User: How does the starting design sit on its target, the DUF1499 domain-containing protein from Maioricimonas rarisocia?

Target: MVLVAVVAVAATTVASWRRPQLGAVEGRLRPCPDSPNCVSSFEDRPSHRTEPFEVHGDPKTAVSRLVRQIDAMPGTNVVEVTDDYAHIEFVTPVLRYVDDVELLHDGASEQIHVRSASRVGRSDLGANRRRVEIIRSQWKESLEAAAVD

Starting antibody Fv: VH: DVQLQESGPSLVKPSQTLSLTCSVTGDSISNRFWSWIRKFPGNRLEYMGYVLYDGDTDYNPSLKSRISITRDTSKNQYYLDLNSVTTEDTATYYCANDRDKYWGQGTLVTVSA VL: DIVLTQSPATLSVTPGNSVSLSCRASQSVHLLVHWYQQKSHESPRLLIKAASYLESGIPSRFSGSGSGTDFTLSINSVETEDFGMYFCQQSLLNIYTFGGGTKLEIK

In silico complex, binder last:
């Protein structure tokens, strides 16, 4: 029983290491699947909805600055950064699953849209939503700390 | 594997410009952000500034009027210029990247008349 | 600017014993404190990222804890190769700051 469970967890973890094909499509991030392990600022469904991040400072460098802030968090790997798009992988601490965070700057609205999603499984126990809110809190506090200096 | 190597003069006179080069191998400098960090006699570390993925920079406020960090993606190098140096700028200078995971070996620069 | 205060400045320990090194931030930095080791004539080496994440290749006798303003680096059963300088660093602000360091030396 224990050995079978350990093997099953290991197989699921290894399956999560395959990088999906992500990116912006026509100025939007991909919708979430029905599983509750994805949140996005483009979603209207309450179970998947989160808010975009505010743009602070120079909008030309906003995505790069947010990525640098995110890259300080544990288990991160920056996959791609462009002027208005980024993809960061997060490796979870115990089970080593890989989740994906995507950022998309919408210059018209002065917001950075976000999608945070698990690659495998169904429930993330709220991990993707918590991750987005941690990022939001750190982003807001980094601006407030810089204003004091 | 990513490797960094500092190069430049080991002795600079007061009021001159200290210029250093960081040569990077194993990855493109466009894929990461890159920093300059120095260690003073007495083991105090100071983060001097960095260059972002898109080439833009931020500098330590204590240095902002004297420091310039630039890069040349075709040579896979980035640079430090520190103007108007004094003996207080004597330090070991490191280039580093990726939340400072990869560090160069460091180069001691002495500012002396 | 965020000041990181490390204590003690020097810590003498007999190999085989365990130690804890302290880093205190002047304001909350969430989990954004990183720990570096620097041995004589070497470049700094990242040990712990984001308070508690052990970097690949770092021995499991190293661990980190804390959040907000108070952070601890712990070394279980210190080995002779562990002696040297230890620095904490914050990454909440765009320009990082380092603590003053703790020298770990043989008792």
């Amino acid at each position: 029983m224990v050995l079978v469970a350990v093997v099953a967890v290991a197989a699921t973890t290894v399956a999560s290491w395959r990088r999906p094909q992500l990116g912006a499509v026509e100025g939007r991030l991909r919708p979430c699947p029905d599983s509750p392990n994805c949140v996005s600022s483009f979603e209207d469904r309450p179970s998947h909805r989160t808010e975009p991040f505010e743009v602070h400072g120079d909008p030309k460098t906003a995505v790069s600055r947010l990525v640098r802030q995110i890259d300080a968090m544990p288990g991160t790997n920056v996959v791609e950064v462009t002027d208005d798009y980024a993809h960061i992988e997060f490796v979870t601490p115990v089970l080593r699953y890989v989740d994906d965070v995507e950022l998309l700057h919408d210059g018209a609205s002065e917001q950075i849209h976000v999608r945070s999603a698990s690659r495998v499984g169904r429930s993330d126990l709220g991990a993707n939503r918590r991750r987005v809110e941690i990022i939001r809190s750190q982003w807001k506090e980094s601006l407030e700390a810089a204003a004091v200096d | 594997d990513v490797q960094l190597q500092e190069s430049g003069p080991s002795l600079v006179k007061p009021s001159q410009t200290l210029s250093l080069t960081c040569s990077v191998t194993g990855d493109s400098i466009s894929n990461r952000f890159w920093s300059w960090i120095r260690k003073f006699p007495g083991n105090r570390l100071e983060y001097m500034g960095y260059v972002l993925y898109d080439g833009d920079t931020d500098y330590n406020p204590s240095l902002k009027s004297r420091i310039s960090i630039t890069r040349d993606t075709s040579k896979n190098q980035y640079y430090l210029d520190l103007n108007s140096v004094t003996t207080e700028d004597t330090a070991t200078y490191y280039c580093a990247n990726d939340r400072d995971k990869y560090w160069g070996q460091g180069t001691l620069v002495t500012v002396s008349a | 600017d965020i000041v990181l205060t490390q204590s003690p400045a020097t810590l003498s320990v007999t190999p085989g014993n365990s130690v804890s090194l302290s880093c205190r931030a002047s304001q909350s930095v969430h989990l954004l404190v990183h720990w570096y080791q620097q041995k004589s004539h070497e470049s700094p080496r990242l040990l712990i990222k984001a308070a508690s994440y052990l970097e690949s290749g770092i021995p499991s006798r190293f661990s980190g804890s804390g959040s907000g303003t108070d952070f601890t680096l712990s070394i279980n059963s210190v080995e002779t190769e562990d002696f040297g300088m230890y620095f904490c660093q914050q990454s909440l602000l765009n320009i990082y700051t380092f603590g003053g360091g703790t020298k770990l030396e043989i008792k």

Expert: It gathers around the target's helical Arg68, which meets VH Phe33, Tyr47, Tyr50 and Leu52, and VL Asn94 and Tyr96. VH Asp58 forms a salt bridge with Arg65, while VL also covers Ala72, Pro74 and a second helix at Gln138 and Glu141.

Numbering is sequential along each chain, and residues not marked VH or VL are the target's. All structures and binding changes here are computed predictions, not observations. Each round mutates the incumbent, the best design so far.

User: What does VH Asp58→Asn do?

Expert: Computed binding goes down sharply, and the model finds no reliable pose. Asparagine keeps the size but drops the charge that pairs with Arg65, so the salt bridge probably helps anchor the starting design.

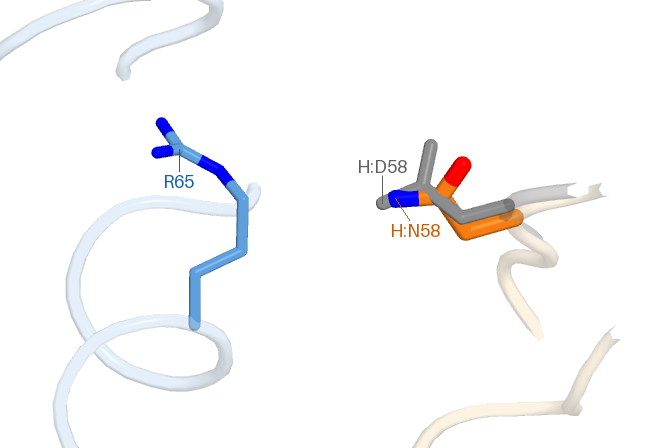
VH Asp58→Asn near Arg65, with the old side chain gray, the new one orange and target residues blue. Only one of the repeated predictions is pictured each time, with dashes for its possible hydrogen bonds; some don't hold up in repeat predictions, and the text doesn't count them.

User: And VH Asp58→Gly + VL Tyr96→Leu?

Expert: Again computed binding goes far down, with no trustworthy placement. Glycine cannot pair with Arg65, and leucine replaces a ring lying against Arg68. Their effects cannot be separated.

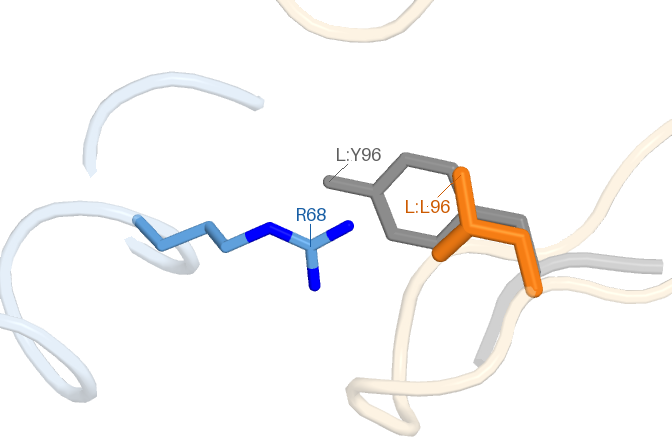
VL Tyr96→Leu beside Arg68.

User: What about VH Phe33→Asp + VL Leu92→Ser?

Expert: Computed binding goes down steeply, leaving the pose uncertain. VL Leu92 only grazes the target, whereas VH Phe33 rests on Arg68. Losing that ring is a plausible cause, though not isolated here.

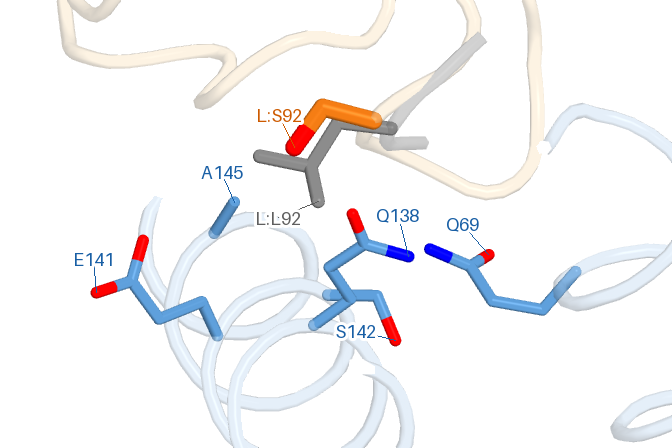
VL Leu92→Ser, overlaid on the earlier pose, near Gln69, Gln138, Glu141 and Ser142.

User: VH Tyr53→Gln + VH Asp58→His + VL Asn94→Trp?

Expert: Down goes computed binding, by a wide margin, and no dependable pose emerges. The original residues supply packing on Ser64, Val67 and Val81, the Arg65 salt bridge and a backbone hydrogen bond to Arg68, respectively. Disturbing any could matter.

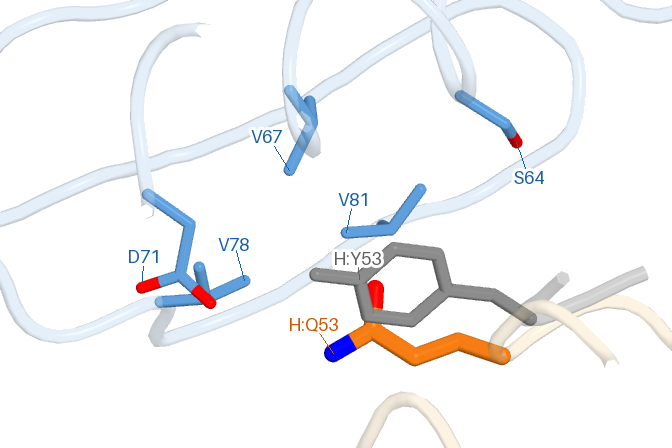
VH Tyr53→Gln near Ser64, Val67 and Val81.

User: How does VL Gln27→Arg + VL Tyr96→Pro fare?

Expert: Computed binding holds about level, so the incumbent stays. The arginine reaches Ala145, where glutamine had no lasting contact, but proline only brushes Arg68, and VH Tyr50 loses its hydrogen bond to that residue. Gains and losses may cancel.

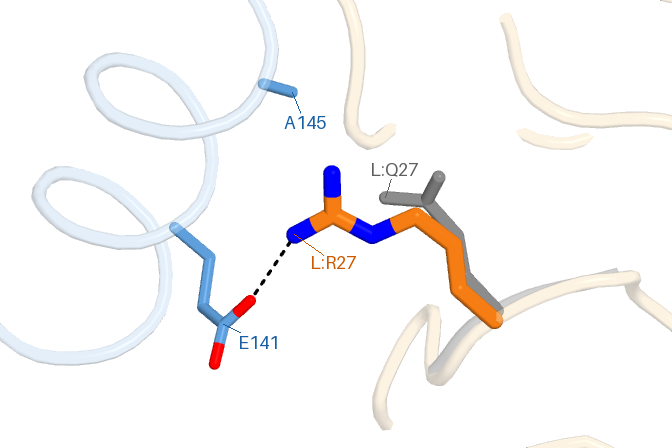
VL Gln27→Arg near Glu141 and Ala145.

User: And VH Phe33→Arg + VL Asn94→Asp + VL Tyr96→Arg?

Expert: Computed binding goes down heavily, without a credible pose. All three positions border Arg68, and swapping two rings for positive charges there may cause repulsion.

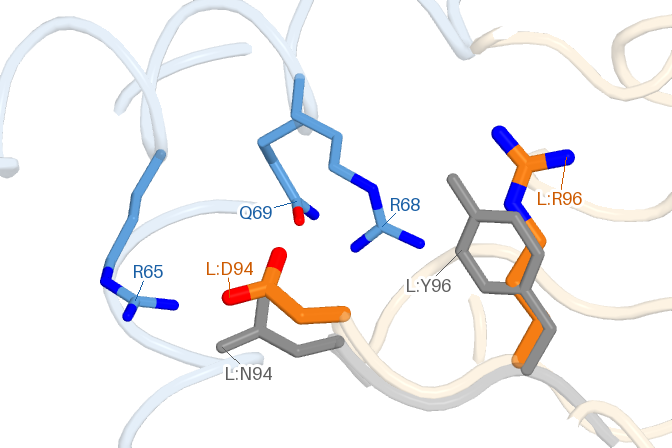
VL Asn94→Asp + VL Tyr96→Arg, overlaid on the earlier pose, near Arg65, Arg68 and Gln69.

User: What happens with VH Asp54→Thr + VH Arg99→Asn?

Expert: Computed binding goes up, making this the incumbent. In CDR-H3, the arginine lay against Asp71 and Ala72; the shorter asparagine hydrogen-bonds to the Arg68 backbone. The threonine, like the aspartate it replaces, hardly touches the target, but sits uncharged near Asp83. Either mutation could be responsible.

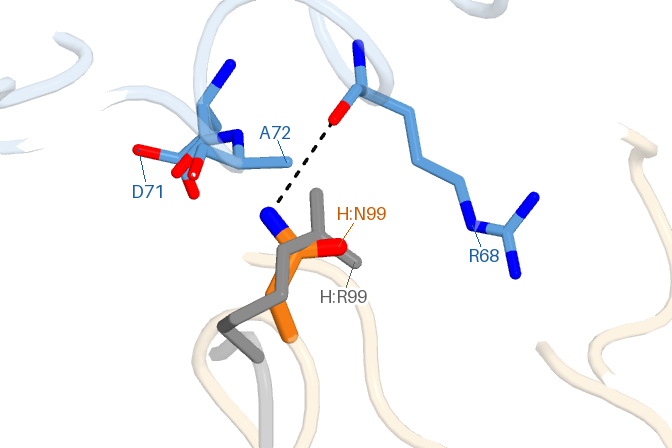
VH Arg99→Asn near Arg68, Asp71 and Ala72.

User: And VH Asp56→Ser?

Expert: Computed binding goes up, and the serine is carried forward. This CDR-H2 aspartate rested on Thr61 and, in the starting design, lay near the target's Asp58. Serine instead hydrogen-bonds to Asp83, so a neutral hydroxyl seems to suit these acidic surroundings. VH Asn31 also gains contact with Glu80, and VH Phe33 and Leu52 with Val81, although VH Asn99 loses its bond to the Arg68 backbone.

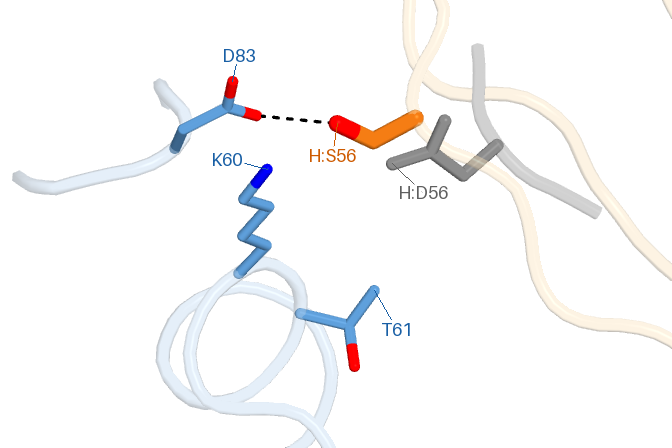
VH Asp56→Ser near Lys60, Thr61 and Asp83.

User: What about VH Asp58→Ala + VL Asn94→Thr?

Expert: This pair sends computed binding down. VH Asp58 by now only skims Arg65, and alanine makes no lasting contact. Threonine keeps the backbone bond to Arg68 but loses asparagine's second bond to it and the packing on Arg65, which may be part of the cost.

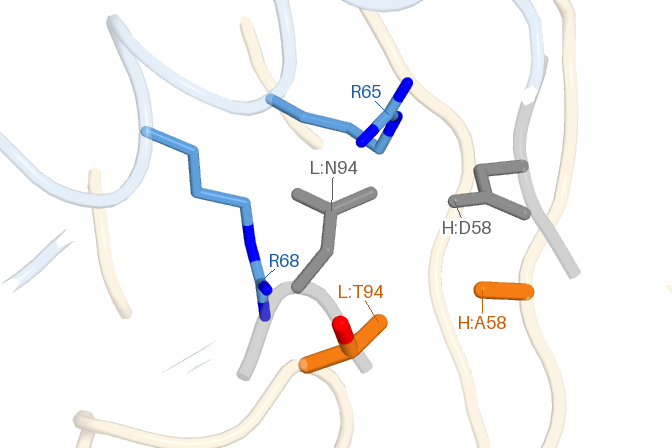
VL Asn94→Thr + VH Asp58→Ala near Arg65 and Arg68.

User: VH Asp58→Glu + VL Ala50→Ile?

Expert: Computed binding goes a long way down. Glutamate keeps the charge but finds no stable partner. Alanine fits against Pro74, while the bulkier isoleucine loses that contact, and VH loses contacts on Glu80 and Val81. Crowding may be shifting the whole Fv.

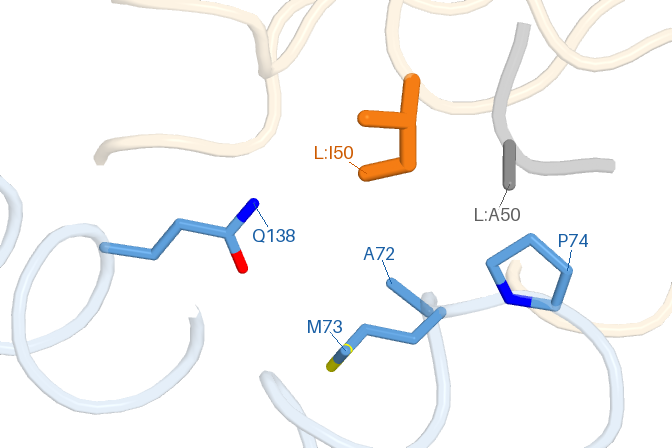
VL Ala50→Ile near Ala72, Met73, Pro74 and Gln138.

User: How about VH Asn31→Lys + VH Thr54→Ile + VL Leu32→Ile?

Expert: Computed binding goes down. Lysine loses the Glu80 contact despite its complementary charge. VH Ile54 rests on Thr61 but cannot make the hydrogen bond that threonine now gives Asp83. VL Ile32 keeps Gln138 but lets go of Ala72 and Met73. Each loss could contribute.

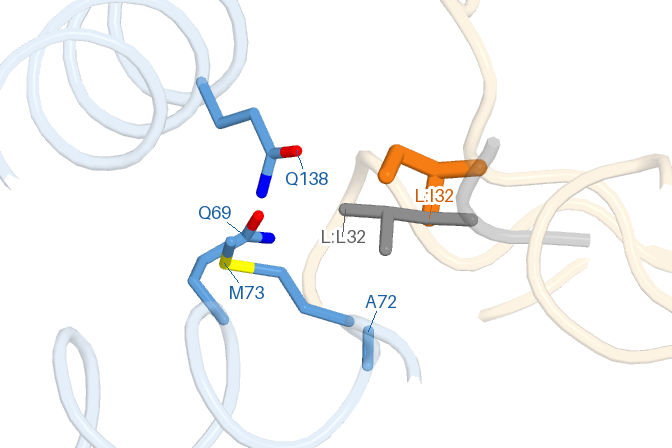
VL Leu32→Ile near Ala72, Met73 and Gln138.

User: And VH Phe33→Lys alone?

Expert: Computed binding goes down drastically, and the pose becomes unreliable. The ring spans Ser64, Val67, Arg68 and Val81. Since aspartate and arginine here also accompany large drops, this spot probably needs a nonpolar surface rather than a charge.

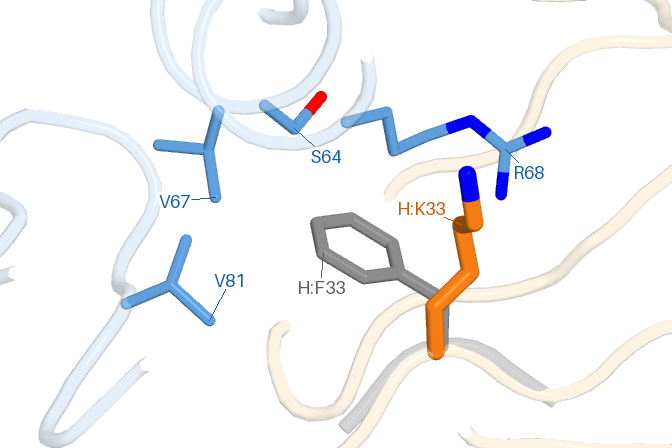
VH Phe33→Lys, overlaid on the earlier pose, near Ser64, Val67, Arg68 and Val81.

User: What does VL Ser28→Asn + VL Leu93→Asn + VL Tyr96→Phe give?

Expert: Computed binding goes up, and all three join the incumbent. VL Asn28 packs against and hydrogen-bonds to Glu141, which serine scarcely reached. VL Asn93 loosens leucine's contact with Ser142, and VL Phe96 stays against Arg68 without tyrosine's hydrogen bond. The Glu141 bond is a plausible source of the gain, but is not tested alone.

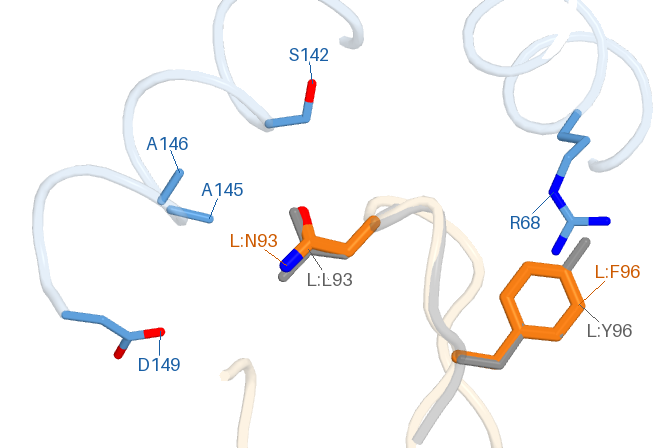
VL Leu93→Asn + VL Tyr96→Phe near Arg68, Ser142 and Ala145.

User: And VH Arg32→Tyr + VH Asp58→Glu?

Expert: Computed binding goes down markedly. Glutamate does form a salt bridge with Arg65, but tyrosine loses arginine's hydrogen bonds to Asn77 and the Val78 backbone, and neighboring VH Asn31 releases Val79 and Glu80. Losing the grip on this strand may outweigh the bridge.

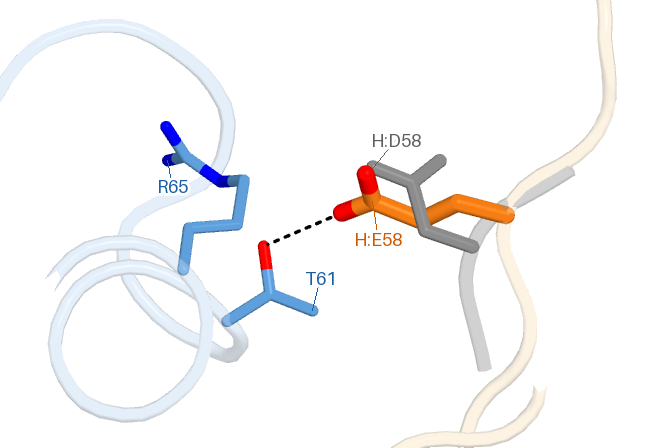
VH Asp58→Glu near Thr61 and Arg65.

User: What about VL His30→Tyr?

Expert: Computed binding is essentially unchanged, so histidine stays. Both rings lie against Ser137, Gln138 and Glu141. Tyrosine adds a hydrogen bond to the Ser137 backbone and VL Gln27 gains one to Glu141, but VL Asn28 stops packing there, apparently an even trade.

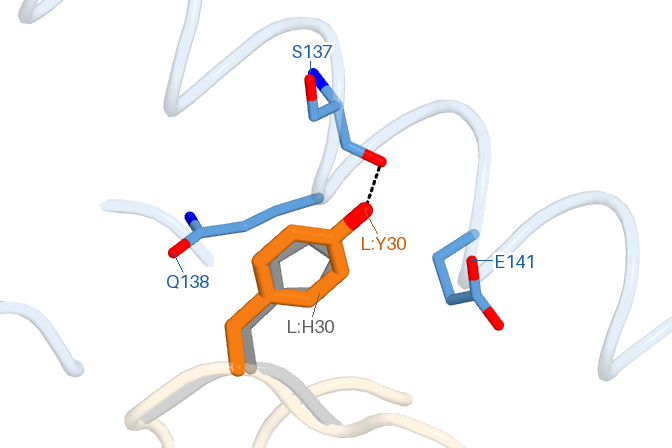
VL His30→Tyr near Ser137, Gln138 and Glu141.

User: Which design comes out best overall?

Expert: The one carrying VH Asp54→Thr + VH Asp56→Ser + VH Arg99→Asn + VL Ser28→Asn + VL Leu93→Asn + VL Tyr96→Phe. Its computed binding is far above the start's, and its interface is confidently modelled.

Final design: VH: DVQLQESGPSLVKPSQTLSLTCSVTGDSISNRFWSWIRKFPGNRLEYMGYVLYTGSTDYNPSLKSRISITRDTSKNQYYLDLNSVTTEDTATYYCANDNDKYWGQGTLVTVSA VL: DIVLTQSPATLSVTPGNSVSLSCRASQNVHLLVHWYQQKSHESPRLLIKAASYLESGIPSRFSGSGSGTDFTLSINSVETEDFGMYFCQQSLNNIFTFGGGTKLEIK

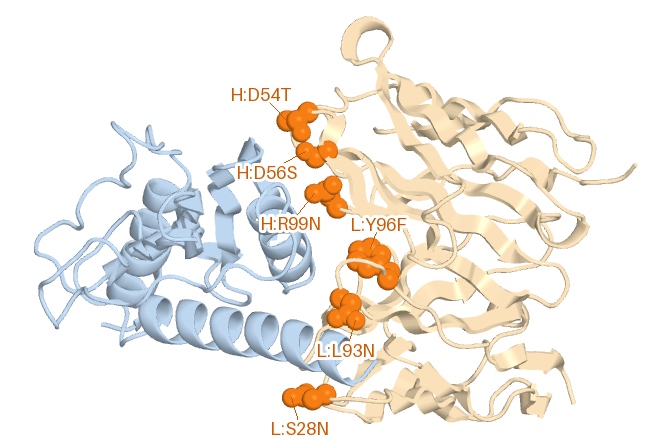
The final complex, target pale blue and binder pale orange, with side chains that differ from the start as orange spheres.

User: So what does this target want from a binder?

Expert: The predictions favor surrounding Arg68 with aromatic rings, above all VH Phe33, alongside VH Tyr50 and VL Phe96. Polar partners complete the site: hydrogen bonds from VH Tyr47 and VL Asn94, and a salt bridge from VH Asp98.

Near acidic residues they favor small, neutral hydrogen bonders: VH Ser56 at Asp83 and, less certainly, VH Asn99 at Asp71 and VL Asn28 at Glu141. They also appear to favor VH Asn31 and Arg32 bonding along the strand from Asn77 to Val81, VL Leu32 on Ala72 and Met73, and a small VL Ala50 against Pro74.

Avoid charge at VH 33, an acid at VH 56 and probably bulk at VL 50. Keep VH Asp58 too: every variant replacing it has lower computed binding, although its faint contact in later designs does not explain why.